# A nanobody on the strand and helix of the KANL3/Tex30 hydrolase-like domain

The surface this nanobody covered on its target, a KANL3/Tex30 alpha/beta hydrolase-like domain-containing protein, was largely hydrophobic and consisted of a beta strand and a neighbouring helix. CDR3 paired with the strand, while CDR1, CDR2 and part of the framework lay against the helix. All structures and binding effects here, however plausible, were predicted rather than measured.

Target sequence: MLAAGEAGLVDGLLLLSYPLHPPGRPSELRTAHLPKLTAPTVFAHGSRDPFGSLEEIEAARTLIAAPTSLVAVRGAGHDLFRVPRRAGADVAAEIVAAFLGLVG

Starting nanobody: QVQLQESGGGLVQAGGSLRLSCAASGRTDSIIAMGWFRQAPGKEREFVATIDWYTNSTYYTDSVKGRFTISRDNAKNTVYLQMNSLKPDDTAVYYCAAIVETEEHGGIYILRLYWGQGTQVTVSS

The predicted pose of the binder on its target:
Amino acid sequence: MLAAGEAGLVDGLLLLSYPLHPPGRPSELRTAHLPKLTAPTVFAHGSRDPFGSLEEIEAARTLIAAPTSLVAVRGAGHDLFRVPRRAGADVAAEIVAAFLGLVG
Amino acid sequence: QVQLQESGGGLVQAGGSLRLSCAASGRTDSIIAMGWFRQAPGKEREFVATIDWYTNSTYYTDSVKGRFTISRDNAKNTVYLQMNSLKPDDTAVYYCAAIVETEEHGGIYILRLYWGQGTQVTVSS
Repeated sequence: MLAAGEAGLVDGLLLLSYPLHPPGRPSELRTAHLPKLTAPTVFAHGSRDPFGSLEEIEAARTLIAAPTSLVAVRGAGHDLFRVPRRAGADVAAEIVAAFLGLVG
Repeated sequence: QVQLQESGGGLVQAGGSLRLSCAASGRTDSIIAMGWFRQAPGKEREFVATIDWYTNSTYYTDSVKGRFTISRDNAKNTVYLQMNSLKPDDTAVYYCAAIVETEEHGGIYILRLYWGQGTQVTVSS
């Protein structure tokens, strides 16, 4: 219920390593609730994430009617959600800058 | 939940300096960044500078690089904007902003943006 119930009550969303589909099953997309999001949304996603390629994330984020941005993290897998601040100072700063650019 | 109190605005001649301050109070434990925006008459609010609360990484819009410095007081939830070499084009209301992050689920975070009341900076020729 996160996206549908809270979209009107928040200024933005940060999706770290969004699990777009199961590994090895790219046609099983978890996109049904994306069109219901109304808040600016930043994706931060690793280029080696088996839950979705950067190209698949780019396509999926077009389903969100609100402004979106993608912070691509070269060489990262499906592990950004565990330690977002420890992914590196540059990634943290890029996420903040992306969000402020969407809401500014 | 978060209140921002700005100070330090005023009237200054071109080439002069001002230092803006912004103190955060309330539920501040989830602040992840603070920064400054500005809005000139008849224009959209624009980003000026930000500082990430955990890494202390800073980012500036191009028009202020080398002239403005954002900094924070590590002991307080306070951010500063040192504005040097001011130009008439810097005239605007300056707004402090804070970003608060809360985790909903692993990897999904809700962001909230809080604004101060604004402080007027006027740079005369």

Numbering runs sequentially along each chain, with no antibody scheme. Every replacement was made in the nanobody, and each mutant was compared with the parent sequence, meaning the best design up to that point.

## Along the target strand

The first mutant combined I110L and L111W in CDR3. I110 had touched target V10, while L111 made backbone hydrogen bonds to target D11 and G12 and packed against G12, L13, L14 and F99. Predicted binding was improved, and this became the parent sequence. L110 also reached target L13, and W111 kept the backbone bonds while trading L13 for I95. Better hydrophobic packing may have helped, but neither replacement was tested alone.

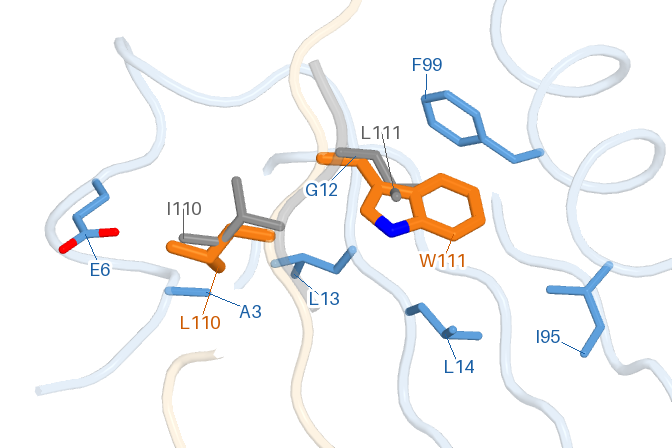
I110L and L111W near target L13, L14, I95 and F99, with old side chains gray, new ones orange and target residues blue. Only one of the repeated predictions is pictured each time, with dashes for its possible hydrogen bonds; a bond that most other predictions lack is treated as absent in the text.

H105V, Y109Q and L113N came next. H105 had no steady contact, Y109 paired with the backbone of target L14 and packed on L14 and L16, and L113 hydrogen-bonded to target D11 and touched V103. The mutant came out far behind in the prediction, with no reliable binding pose. Putting polar amides at two packing positions was a plausible cause.

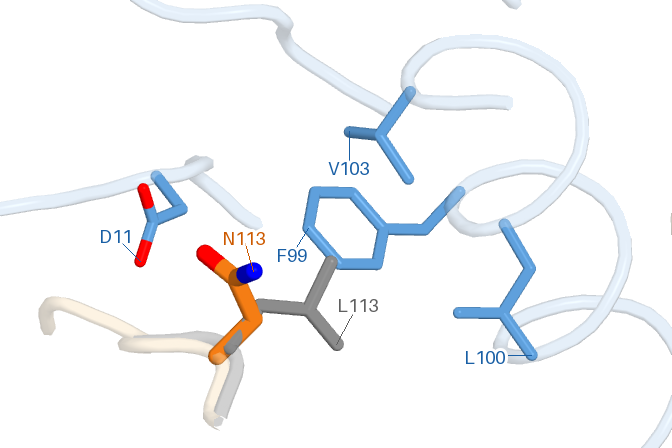
L113N overlaid on the parent's pose, with target D11, F99, L100 and V103.

Another mutant carried I32T, A33V and R112L. In CDR1, I32 had grazed target R86 and A33 sat against V96; in CDR3, R112 touched target V10 and hydrogen-bonded to the L9 backbone. Predicted binding was greatly reduced, and the nanobody could not be placed confidently. Crowding at position 33 or loss of the arginine's hydrogen bond could have contributed.

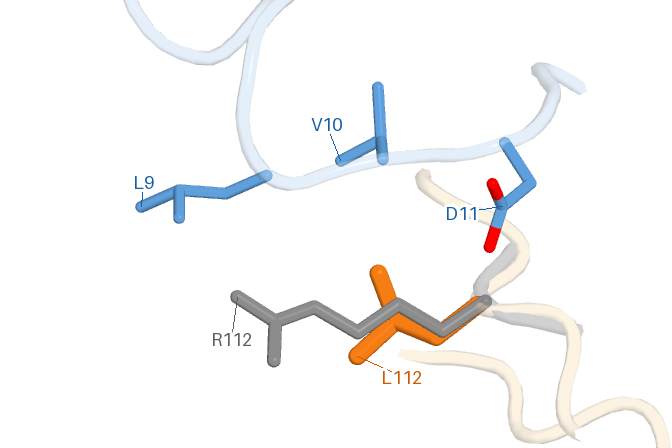
R112L overlaid on the parent's pose, beside target L9, V10 and D11.

Y109T, on its own, replaced the ring lying on target L14 and L16. This put the mutant far behind in the prediction, without a dependable pose. Threonine can make the same backbone bonds, so the likelier problem was a side chain too short to cover those leucines.

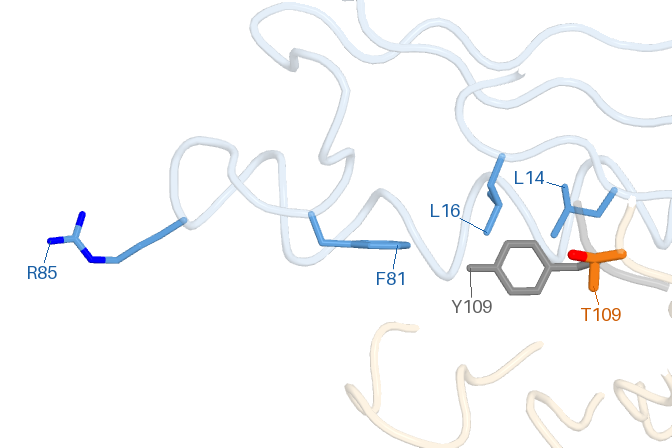
Y109T with target L14, L16, F81 and R85.

## The helix face and the end of the strand

T50W changed a CDR2 residue that rested on target V96 and L100. Predicted binding fell sharply, and no convincing complex emerged. There was probably too little room against the helix for an indole ring.

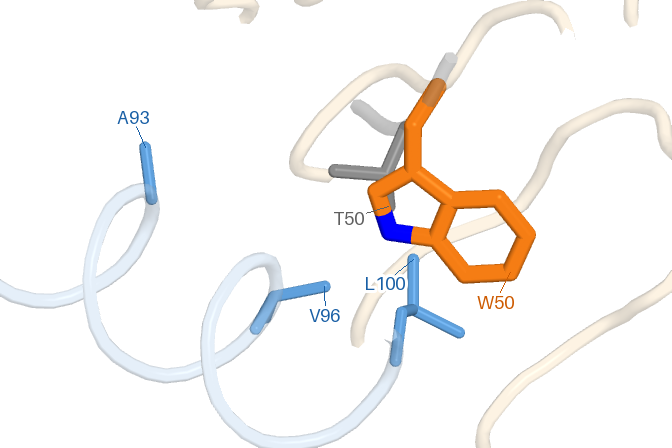
T50W facing target A93, V96 and L100.

G107N added a side chain where glycine had only paired with the backbone of target L16. The mutant came out ahead in the prediction and became the parent sequence. N107 kept that pairing, added a hydrogen bond to the L16 backbone and packed on target P19. Its amide appeared to extend the grip on the end of the strand.

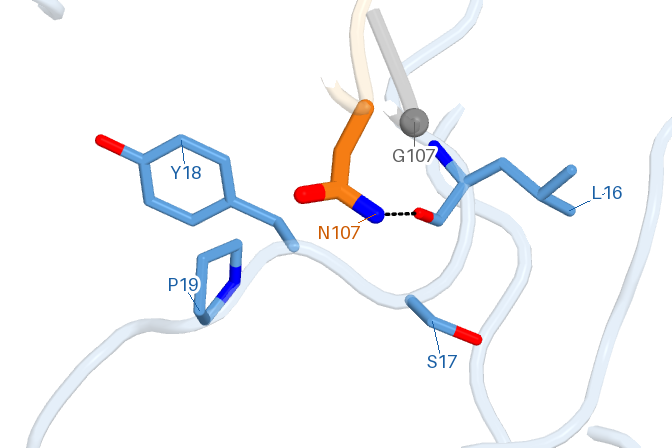
G107N beside target L16, S17, Y18 and P19.

D52I, Y109F and R112T were then made together. D52 had formed a salt bridge with target R82 and touched A92, Y109 lay on target L14, L16 and R82, and R112 now touched target V10 and formed a salt bridge with D11. Predicted binding was reduced. I52 packed on target A93 and V96, F109 kept the leucines but lost R82, and T112 only skimmed the surface. The lost salt bridges were likely contributors.

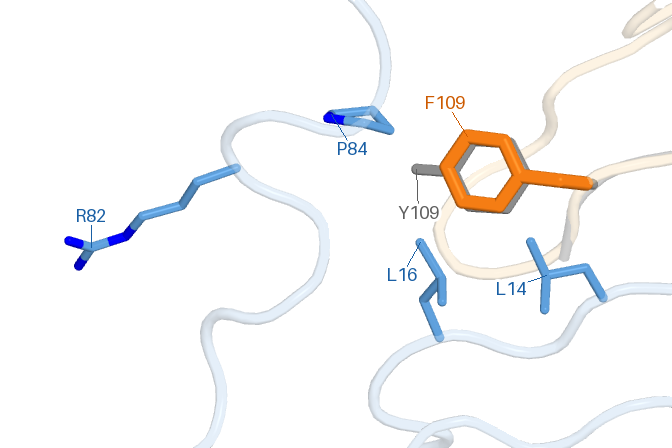
Y109F with target L14, L16, R82 and P84.

D52I was also tried alone, replacing the aspartate that met target R82 and A92. It came out behind in the prediction. Isoleucine covered target A92, A93 and V96, but the salt bridge went, and the nanobody's F47 and T50 lost touch with target A97. In this background, the extra packing apparently did not repay those losses.

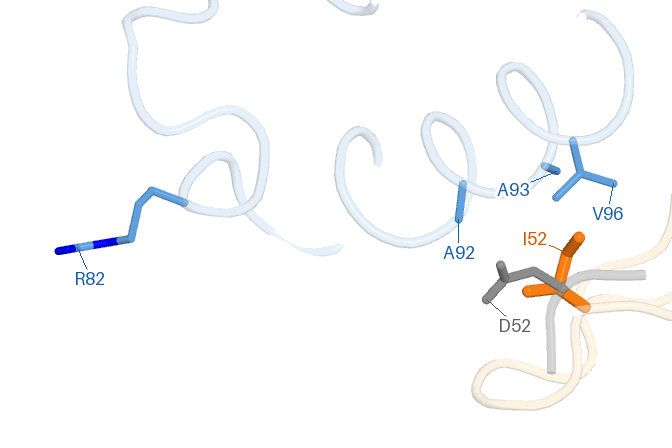
D52I among target R82, A92, A93 and V96.

## CDR3 side chains and the CDR2 edge

I99W and I108V altered the isoleucines that packed on target F99 and L100 and on target L15, respectively. Predicted binding was much reduced, and the pose became uncertain. Tryptophan may have overfilled the space by the helix, though the shorter valine could also have mattered.

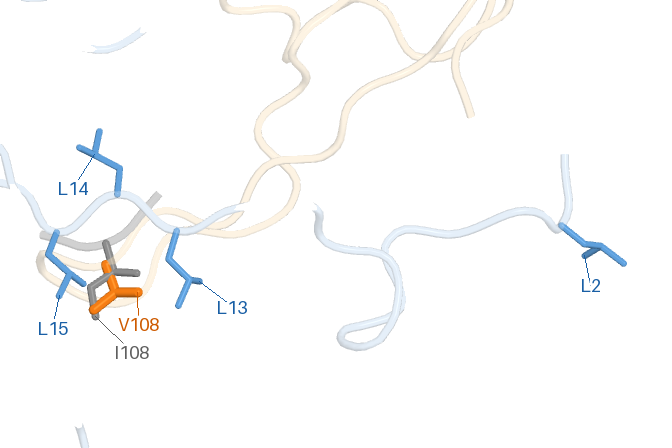
I108V near target L2, L13, L14 and L15.

R112Y exchanged the arginine that touched target V10 and paired with D11. The prediction placed this mutant behind the parent sequence. Tyrosine kept V10 but could not form the salt bridge, suggesting that a positive charge suited this spot.

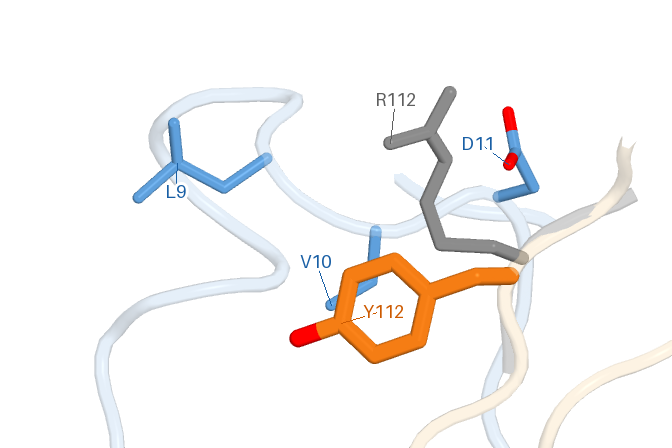
R112Y beside target L9, V10 and D11.

L113V shortened a residue that packed on target D11 and V103 and hydrogen-bonded to D11 through its backbone. Predicted binding was essentially unchanged, so the parent sequence stayed. Valine kept the hydrogen bond and touched target F99 and L100 in place of V103, apparently an even trade.

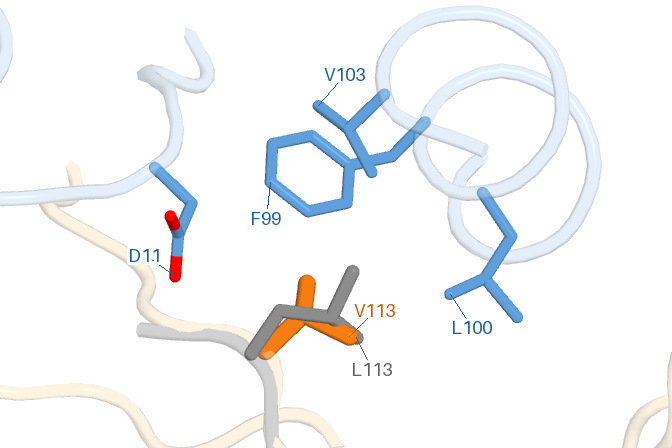
L113V with target D11, F99, L100 and V103.

I32Y was paired with D52I. I32 had only brushed target R82, the salt-bridge partner of D52. The pair came out far behind in the prediction. Both new side chains pressed on target V96, the salt bridge disappeared, and the nanobody's E103 came close to the like-charged target E6. Since D52I alone had cost less, the tyrosine probably added to the penalty, perhaps by crowding.

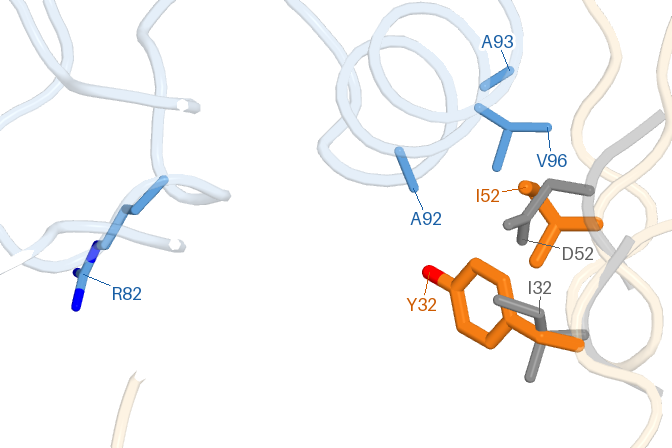
I32Y and D52I with target R82, A92, A93 and V96.

S57V and W111H followed. S57 had hydrogen-bonded to the backbone of target A89 and A93, and W111 paired with target D11 and G12 while packing on L14 and F99. Predicted binding dropped steeply, leaving no trustworthy pose. Valine lacks serine's hydroxyl and histidine is rather polar for that hydrophobic patch, so either could have been responsible.

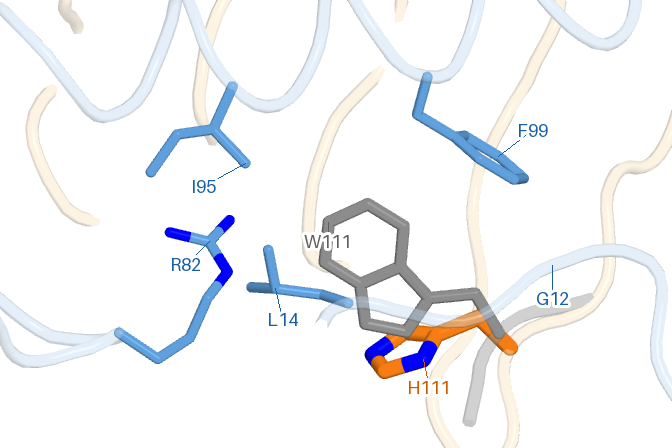
W111H overlaid on the parent's pose, with target G12, L14, R82, I95 and F99.

D52T and N107D changed the partner of target R82 and the amide that met target L16 and P19. Predicted binding was reduced. T52 touched target A92 and A93 without a salt bridge, and D107 retained only the backbone pairing. An aspartate side chain cannot donate a hydrogen bond as asparagine does, which may have added to the cost.

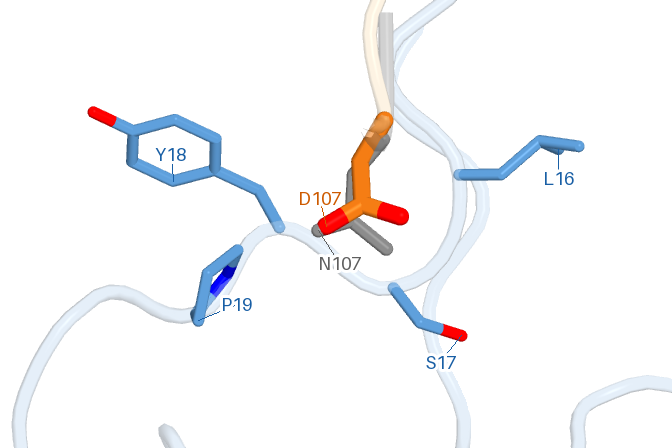
N107D beside target L16, S17, Y18 and P19.

## Packing between strand and helix

I99L and N107G involved the isoleucine on target F99 and L100 and the asparagine on target L16 and P19. The mutant came out about level in the prediction and was not carried forward. L99 shifted to target V96 and F99, and G107 kept just the backbone pairing. Given the earlier gain from asparagine, the leucine may have offset its removal.

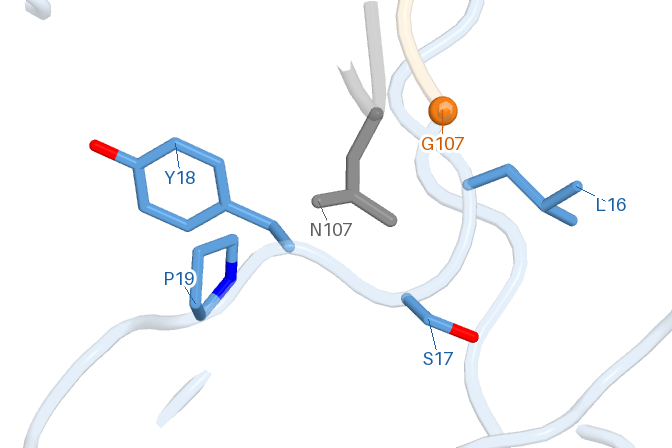
N107G with target L16, S17, Y18 and P19.

T50M lengthened the threonine nestled against target V96, A97 and L100. It left predicted binding reduced. Methionine touched only L100, and the nanobody's F47 lost target A97. As with tryptophan, a larger side chain seemed to disturb the fit against the helix.

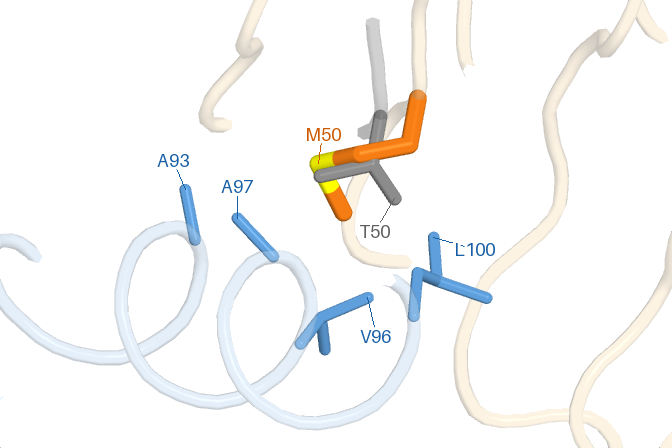
T50M facing target A93, V96, A97 and L100.

D52I, N56G and W111L were combined in one mutant. D52 had met target R82 and A92, N56 had no steady contact, and W111 packed on target L14 and F99. This mutant came out ahead in the prediction and became the parent sequence. I52 covered target A92, A93 and V96, while L111 kept the tryptophan's contacts and backbone bonds. The contacts did not explain the gain, since D52I alone had lost ground. Glycine may have let CDR2 settle differently, or leucine may have fitted better, but neither was isolated.

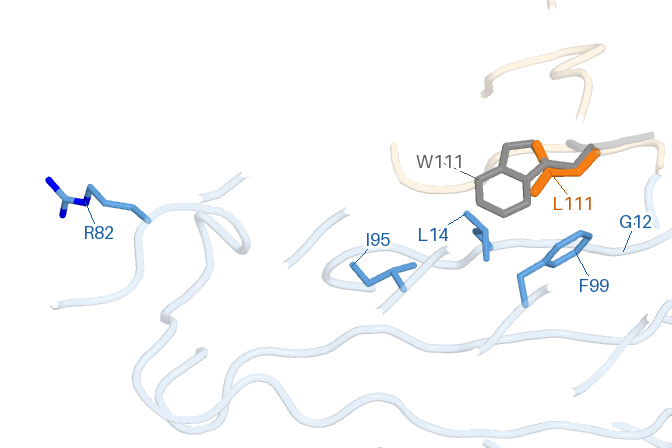
W111L with target G12, L14, R82, I95 and F99.

## The whole interface

That last mutant was the best overall, with a confident modelled interface and predicted binding greatly improved over the start. It carried D52I, N56G, G107N and I110L, with position 111 back at its original leucine.

Final nanobody: QVQLQESGGGLVQAGGSLRLSCAASGRTDSIIAMGWFRQAPGKEREFVATIIWYTGSTYYTDSVKGRFTISRDNAKNTVYLQMNSLKPDDTAVYYCAAIVETEEHGNIYLLRLYWGQGTQVTVSS

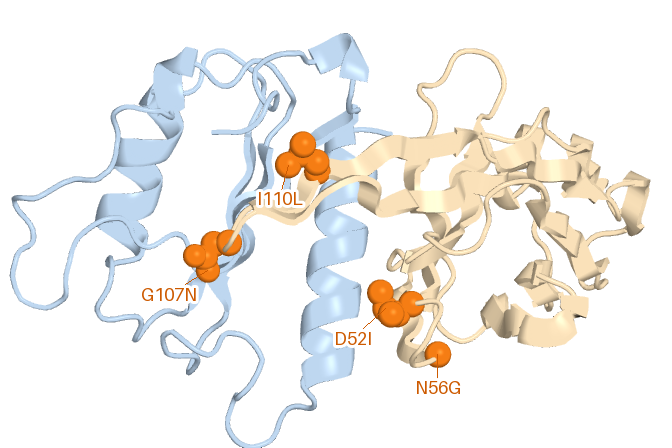
The final complex, with the target pale blue, the nanobody pale orange and side chains that differ from the start as orange spheres.

The predictions favored a CDR3 whose backbone paired with the target strand from D11 to L16 through positions 107, 109, 111 and 113. Along it, they favored asparagine at 107, a large ring at 109 over target L16, hydrophobic side chains at 108, 110, 111 and 113, and arginine at 112 opposite target D11.

Against the target helix, they favored a compact threonine at 50 and isoleucine or leucine at 99, with the nanobody's F37, F47 and Y59 packing alongside and S57 supplying hydrogen bonds. Position 52 depended on context: aspartate was preferred until isoleucine arrived together with G56 and L111. The things to avoid, by these predictions, were bulk at 50, a short side chain at 109 and loss of the charge at 112. On the weaker evidence of combined replacements, so were large rings at 32 or 99 and polar residues at 111 or 113.